The target is a NUDIX domain-containing protein from Halobacteria, with this sequence: METTRHFTATVYVVHDGAVALHRHDRLDMWLAPGGHLDRDELPREAARREVREETGLDVTLLKPETSVEAVAGRELPPAEHVMLFDIDVYPNGEVGHQHVDFVYFGEAEDRDIDPAGDEADADEWEWFAPDGLRSFDELTTEVETLGVEAIAAVERRSA

The starting antibody Fv, numbered sequentially along each chain, is: VH: QVQLQQPGAELVKPGASVKLSCKASGYIFTRSWINWVKQRPGQGLEWIGNILPRRGKIHYNEKFKNKATLTVDTSSSTAYMQLSSLTSDDSAVYYCANEFFTIRYWGQGTLVTVSA VL: DIVMTQAAPSVPVTPGESVSISCRSSKSLKNRTMGNGLYWFLQRPGQSPQLLIYREEIRFSGVPDRFSGSGSGTAFTLRISRVEAEDVGVYYCLQGGSRTDTFGAGTKLELK

Here is the predicted structure of the unmutated complex.
Amino acid sequence: METTRHFTATVYVVHDGAVALHRHDRLDMWLAPGGHLDRDELPREAARREVREETGLDVTLLKPETSVEAVAGRELPPAEHVMLFDIDVYPNGEVGHQHVDFVYFGEAEDRDIDPAGDEADADEWEWFAPDGLRSFDELTTEVETLGVEAIAAVERRSA
Amino acid sequence: QVQLQQPGAELVKPGASVKLSCKASGYIFTRSWINWVKQRPGQGLEWIGNILPRRGKIHYNEKFKNKATLTVDTSSSTAYMQLSSLTSDDSAVYYCANEFFTIRYWGQGTLVTVSA
Amino acid sequence: DIVMTQAAPSVPVTPGESVSISCRSSKSLKNRTMGNGLYWFLQRPGQSPQLLIYREEIRFSGVPDRFSGSGSGTAFTLRISRVEAEDVGVYYCLQGGSRTDTFGAGTKLELK
Repeated sequence: METTRHFTATVYVVHDGAVALHRHDRLDMWLAPGGHLDRDELPREAARREVREETGLDVTLLKPETSVEAVAGRELPPAEHVMLFDIDVYPNGEVGHQHVDFVYFGEAEDRDIDPAGDEADADEWEWFAPDGLRSFDELTTEVETLGVEAIAAVERRSA
Repeated sequence: QVQLQQPGAELVKPGASVKLSCKASGYIFTRSWINWVKQRPGQGLEWIGNILPRRGKIHYNEKFKNKATLTVDTSSSTAYMQLSSLTSDDSAVYYCANEFFTIRYWGQGTLVTVSA
Repeated sequence: DIVMTQAAPSVPVTPGESVSISCRSSKSLKNRTMGNGLYWFLQRPGQSPQLLIYREEIRFSGVPDRFSGSGSGTAFTLRISRVEAEDVGVYYCLQGGSRTDTFGAGTKLELK
């Protein structure tokens, strides 16, 4: 019938060669931190806010090069990827709701997860190194791919 | 079409157990949660728990953890809830509802009457 | 645990009027890790509940556009414009969490 869309931001947070993922029981999957953009919020602002709210970490997002000048405005550093996810699908296959997800990579100073508020599912965070990501069969393909890519990207920046 | 078929009524004696069924069709049973909900006469809705057939994962409302037991039979696409040690407080309509992505379709409910 | 509060146990209405039904959560439902968010259900007399709104604002297929949902983190509203006789029943909000669900107590819509 009608397809609605929201904009979200997701961050693969890296520290010391590992990425932080959270086990979401209801969705039956492991997820990087992220969530909806607020009204008037830039995608990178939402990305940092969601990481702080869900993990308590301050993240430094990687900043890809920009090259386009504008008369009134500026080019924003692009997301590493922009994904379209089917969030709600009716039994007949029609899509009811989607997320346009801005994917960022970033680096945290430590691994001390301390979410804002007392959320029951916040205590199931784990840090995955590349070998762990590749061997963990509970991950969706894109989470494995993006997690490994994020670790490599952060390492290249530090080198 | 999504259907959740429940028996209309069950008459049981105090202290006994009853196993309520919820037969699902029209969607992917194994990848969707089945939620169970209690409603006493003239009262509101009360969530009991859910089960994910694919993983056998179960969450309970703490109030019902020692009263209800959730199971599934994936070969028949049927979810079950067993209620134990029945008392008059267990007399209620019990609904099953699926959870296809976010969307909830409801069964018609089973009226359980606990009577001597 | 998240507590869902529907402060009004009943709301009287005259057919053709508009009405709002309120629901509040004890915690923000804004964060993706909290679960599926806020639902509205209608239970007409003698019937099982039926879905009206999911994810705070999205109408379920086939629900008339005179039903609309809105929310702001912890405060949620179901608005019914041009109320009809068939809208009589009990309206429940539900928070669909990461593991558990929580219903509000319900608000009965009654014709005057």

Every structure and binding outcome described here is computed rather than measured.

Trial 1 makes heavy-chain F101->R/light-chain R32->H, which is predicted to strengthen binding. Heavy-chain R101 only grazes the strand where the phenylalanine lay against target D88 and V89. Light-chain R32 rested on target G35, whereas H32 forms a backbone hydrogen bond with it, hydrogen-bonds to target E50 and E119, and lies against E54. The compact polar ring seems to suit this acidic patch, though neither replacement is tested alone. Both are kept.

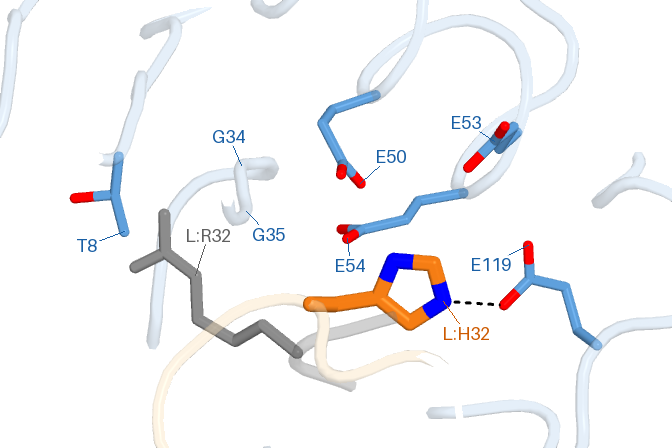
Light-chain R32->H near target G35, E50, E54 and E119, with the old side chain gray, the new one orange and target residues blue. The close-ups each come from a single predicted structure, whose polar contacts are dashed; the text counts only contacts that most of the models share.

In trial 2, light-chain N31->D/E56->A is predicted to be helpful. Light-chain N31 only brushed target H36, but D31 hydrogen-bonds to target H24, a natural partner for a carboxylate. Light-chain position 56 has no steady contact before or after. Light-chain H32 also gains a hydrogen bond to target H36, and heavy-chain R101 settles against target L27. The pair carries forward.

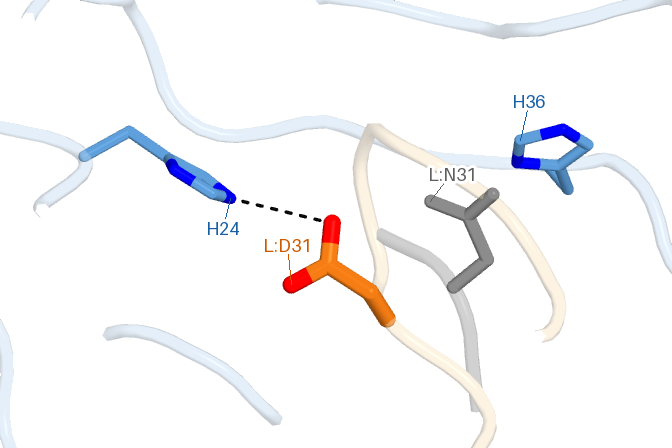
Light-chain N31->D beside target H24 and H36.

Trial 3 tries heavy-chain E99->Q/T102->I, and predicted binding weakens sharply. Heavy-chain Q99 reduces a salt bridge with target R26 to a neutral hydrogen bond. Heavy-chain I102 lacks the hydroxyl that lets threonine hydrogen-bond to target D88. Either loss could matter, and the best design so far stands.

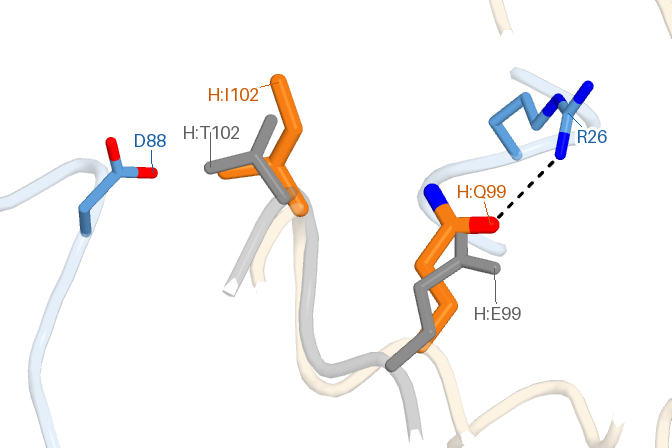
Heavy-chain E99->Q/T102->I with target R26 and D88.

Heavy-chain R54->N/I103->R, in trial 4, is predicted to weaken binding. Heavy-chain position 54 only skims target D28 either way. Heavy-chain R103 keeps the isoleucine's contacts with target D88 and Y90, adding a salt bridge to D88 and a hydrogen bond to the V89 backbone. However, heavy-chain T102 loses its hydrogen bond to target D88, and heavy-chain R101 and Y105 lose contacts too. The arginine may gain at its neighbours' expense. Neither replacement is kept.

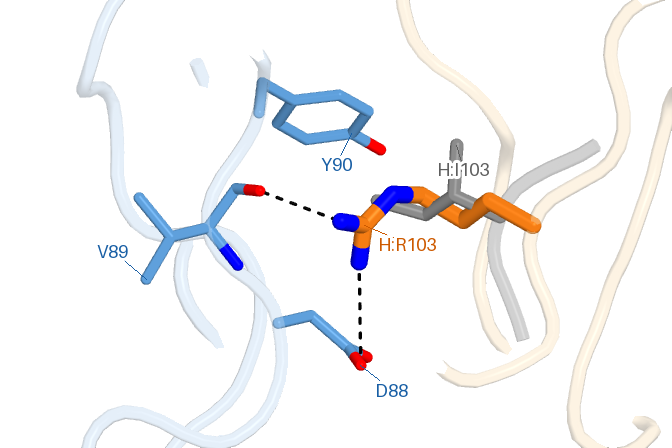
Heavy-chain I103->R near target D88, V89 and Y90.

Trial 5 introduces light-chain T33->D/Y54->R, predicted to be very harmful. Light-chain T33 sat against target L27 and L31, while D33 trades L27 for H24 and puts a charge beside hydrophobic L31. Light-chain R54 adds a salt bridge to target D88, which the tyrosine simply lay against, and a hydrogen bond to Y90. Heavy-chain I103 loses its contact with target D88, so crowding there may contribute. The pair is dropped.

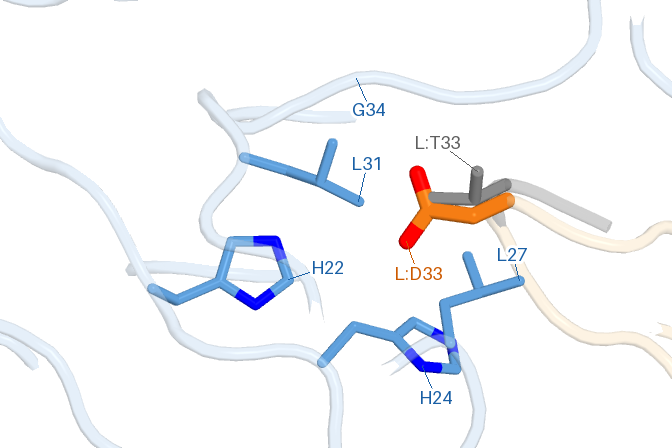
Light-chain T33->D among target H24, L27 and L31.

With light-chain T33->F/M34->L in trial 6, predicted binding is about unchanged. Light-chain F33 covers target L27 and L31 as the threonine did. Light-chain L34 keeps the methionine's contact with target L27 but not with H24. This patch appears to tolerate other hydrophobic side chains without rewarding them, so the best design so far stays.

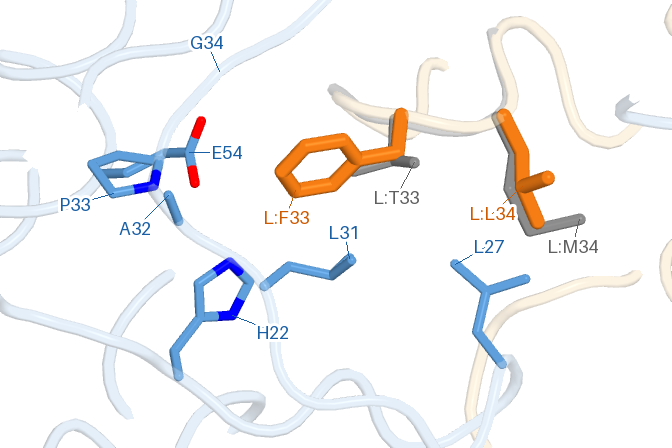
Light-chain T33->F/M34->L near target L27 and L31.

Trial 7 combines heavy-chain L52->I/T102->S/light-chain G96->T and is predicted to strengthen binding. Heavy-chain I52 rests on target D28 as the leucine did. Heavy-chain S102 retains a hydroxyl and the hydrogen bond to target D88, and adds another through its backbone. Light-chain T96 lies against target R26, which glycine hardly reached. These conservative changes plausibly refine the fit, and all three are adopted.

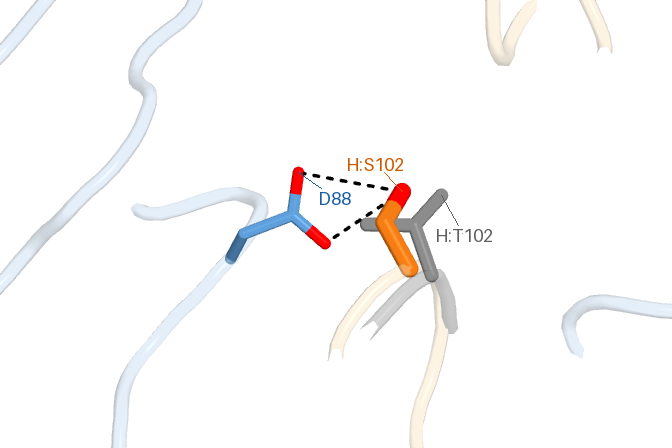
Heavy-chain T102->S beside target D88.

For trial 8, heavy-chain N50->A/R55->E/R104->D is predicted to weaken binding greatly. Heavy-chain R55 formed salt bridges with target D25 and D28, whereas E55 sets a negative charge beside D28, a likely source of the damage. Heavy-chain A50 loses a faint contact with target R26. Heavy-chain D104 removes a positive charge from near that same arginine, but any relief is outweighed. All three are discarded.

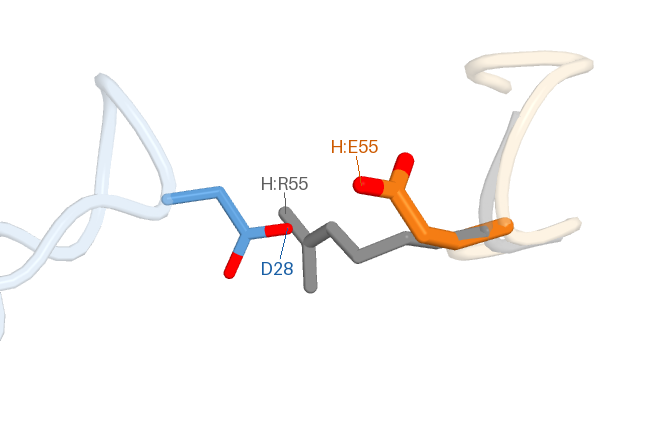
Heavy-chain R55->E near target D28, with the old binder superimposed on the new pose.

Trial 9, heavy-chain S102->H/Y105->F/light-chain S61->P, is predicted to be strongly harmful. Heavy-chain H102 loses the serine's hydrogen bonds to target D88, again suggesting that a small hydroxyl residue belongs here. Heavy-chain F105 preserves the contact with target P91. Light-chain P61 still touches target M1 and Y90, but the backbone hydrogen bond to Y90 disappears, consistent with proline having no amide hydrogen. None is retained.

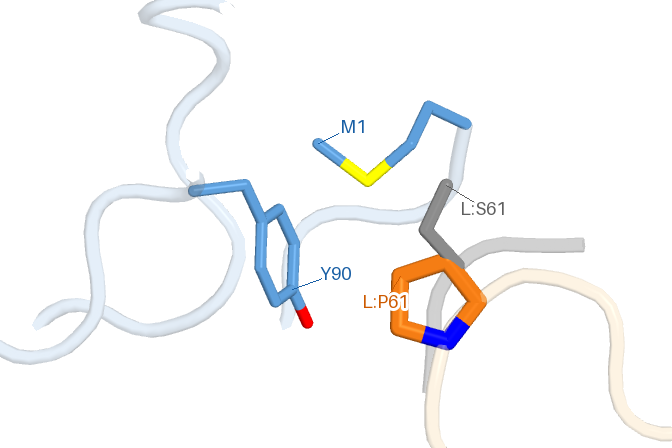
Light-chain S61->P next to target M1 and Y90.

In trial 10, light-chain R99->Y/D101->W is predicted to weaken binding. Light-chain R99 formed a salt bridge with target D25, and light-chain D101 with target R26. The aromatic replacements make only glancing contact, so bulk seems a poor substitute for complementary charge on this loop. The best design so far is unchanged.

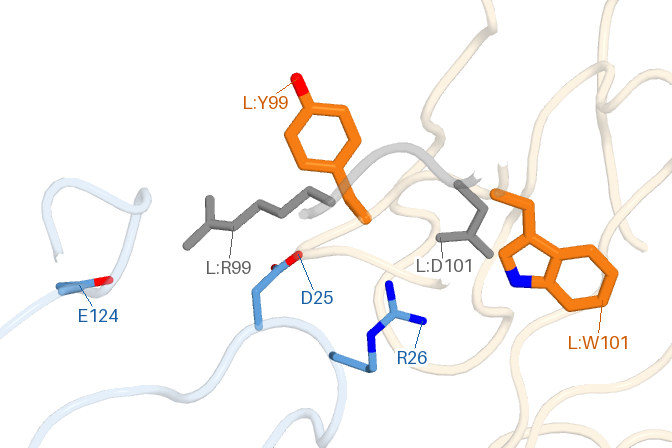
Light-chain R99->Y/D101->W near target D25 and R26.

Heavy-chain F100->I/light-chain R59->N, in trial 11, is predicted to be harmless but no real gain. Heavy-chain I100 sits against target P91, where the phenylalanine only brushed D88 and V89. Light-chain N59 gives up a salt bridge with target E2. The effects may cancel, or both may be minor. The pair is not adopted.

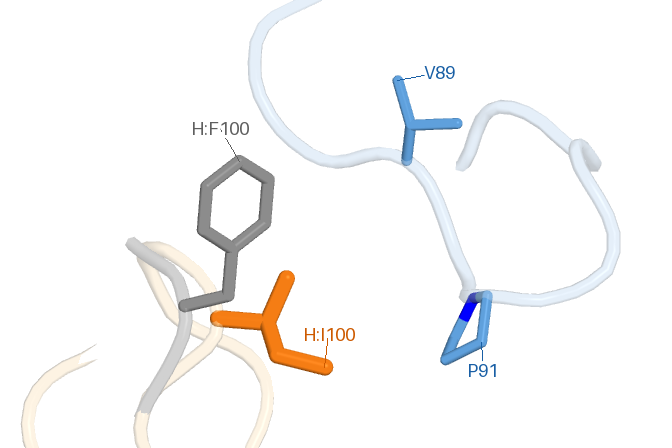
Heavy-chain F100->I near target V89 and P91.

Trial 12 makes heavy-chain R54->L/light-chain Y54->H/T96->I, and predicted binding falls steeply. The replaced positions keep much the same contacts, with target D28, D88 and R26 respectively, so those do not explain the drop. Heavy-chain S102 and light-chain S98 lose backbone hydrogen bonds to target D88 and R26, hinting at subtle loop shifts. These replacements are set aside.

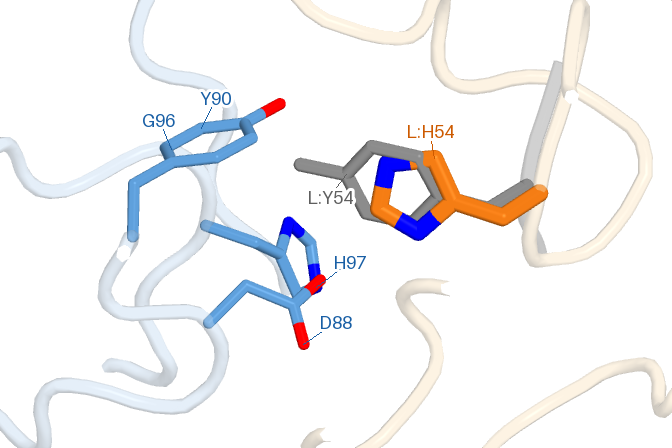
Light-chain Y54->H near target D88, Y90 and H97.

Light-chain I58->D/R59->K/F60->L, in trial 13, is predicted to be very harmful. Light-chain D58 swaps nonpolar contact with target H97 for a hydrogen bond. Light-chain K59 keeps the positive charge but loses the salt bridge to target E2, and light-chain L60 still meets target Y90, though without an aromatic ring. Since the E2 bridge was lost in trial 11 with no net cost, the hydrophobic positions are likelier causes. None carries forward.

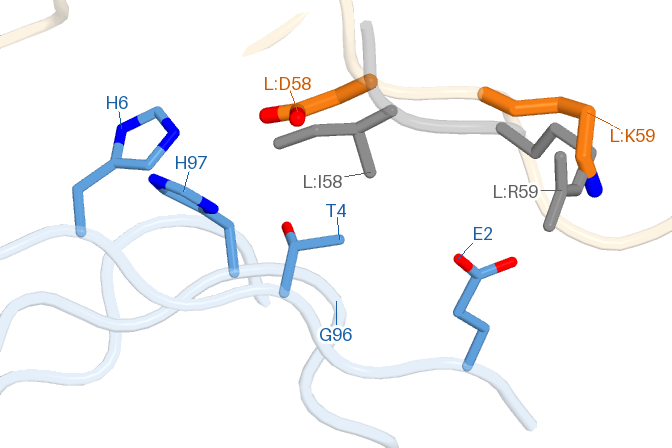
Light-chain I58->D/R59->K near target E2 and H97.

Trial 14 tests heavy-chain R101->Y/light-chain K27->H, which is predicted to weaken binding. Heavy-chain R101 lay along target L27 and hydrogen-bonded to the I87 backbone. Y101 touches target I87 and D88 but keeps neither interaction. Light-chain position 27 has no steady contact either way, so the arginine's reach and hydrogen bonding are probably what is missed. Both replacements are dropped.

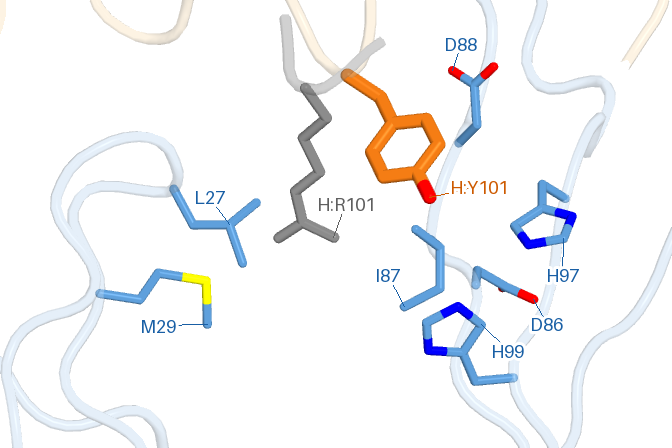
Heavy-chain R101->Y among target L27, I87 and D88.

In trial 15, heavy-chain W33->E/light-chain I58->T is predicted to weaken binding severely. Heavy-chain W33 lay against target R26 and hydrogen-bonded to its backbone, while E33 scarcely reaches it despite the opposite charge. Light-chain T58 loses contact with target H97, again suggesting a preference for a hydrophobic side chain there. Neither is kept.

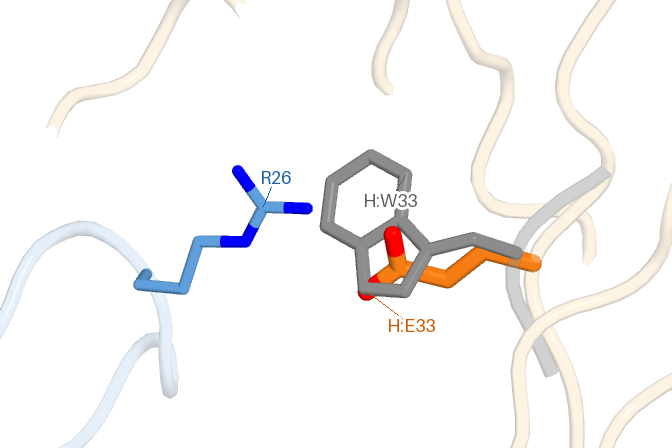
Heavy-chain W33->E near target R26, with the old binder superimposed on the new pose.

The best design overall comes from trial 7 and carries heavy-chain L52->I/F101->R/T102->S and light-chain N31->D/R32->H/E56->A/G96->T. It is predicted to bind far more strongly than the start, with a confidently modelled interface. Its sequence is: VH: QVQLQQPGAELVKPGASVKLSCKASGYIFTRSWINWVKQRPGQGLEWIGNIIPRRGKIHYNEKFKNKATLTVDTSSSTAYMQLSSLTSDDSAVYYCANEFRSIRYWGQGTLVTVSA VL: DIVMTQAAPSVPVTPGESVSISCRSSKSLKDHTMGNGLYWFLQRPGQSPQLLIYRAEIRFSGVPDRFSGSGSGTAFTLRISRVEAEDVGVYYCLQTGSRTDTFGAGTKLELK

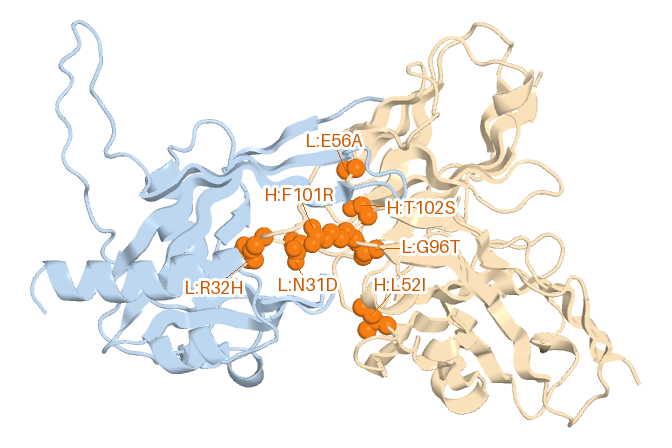
The final complex, with the target pale blue, the binder pale orange and side chains that differ from the start as orange spheres.

Because the replacements came in groups, preferences at single positions are inferences. Around target D25, R26 and D28, the predictions favor matched charges: arginines at heavy-chain 55 and light-chain 99 for the aspartates, and acidic residues at heavy-chain 99 and light-chain 101 for R26, with heavy-chain W33 lying against it. Along target I87 to P91, they favor arginine at heavy-chain 101, a small hydroxyl residue at heavy-chain 102, isoleucine at heavy-chain 103, and light-chain Y54, R55 and F60, with the backbone of light-chain S61 free to hydrogen-bond. Elsewhere they favor light-chain D31 by target H24, light-chain H32 among target E50, E54 and E119, uncharged light-chain residues 33 and 34 over target L27 and L31, and hydrophobic light-chain I58 against target H97.

The predictions disfavor an acid facing target D28, aromatics in place of the salt bridges to target D25 and R26, and polar substitutes at hydrophobic contacts. They also disfavor extra arginines around target D88, where new salt bridges come with the loss of existing contacts.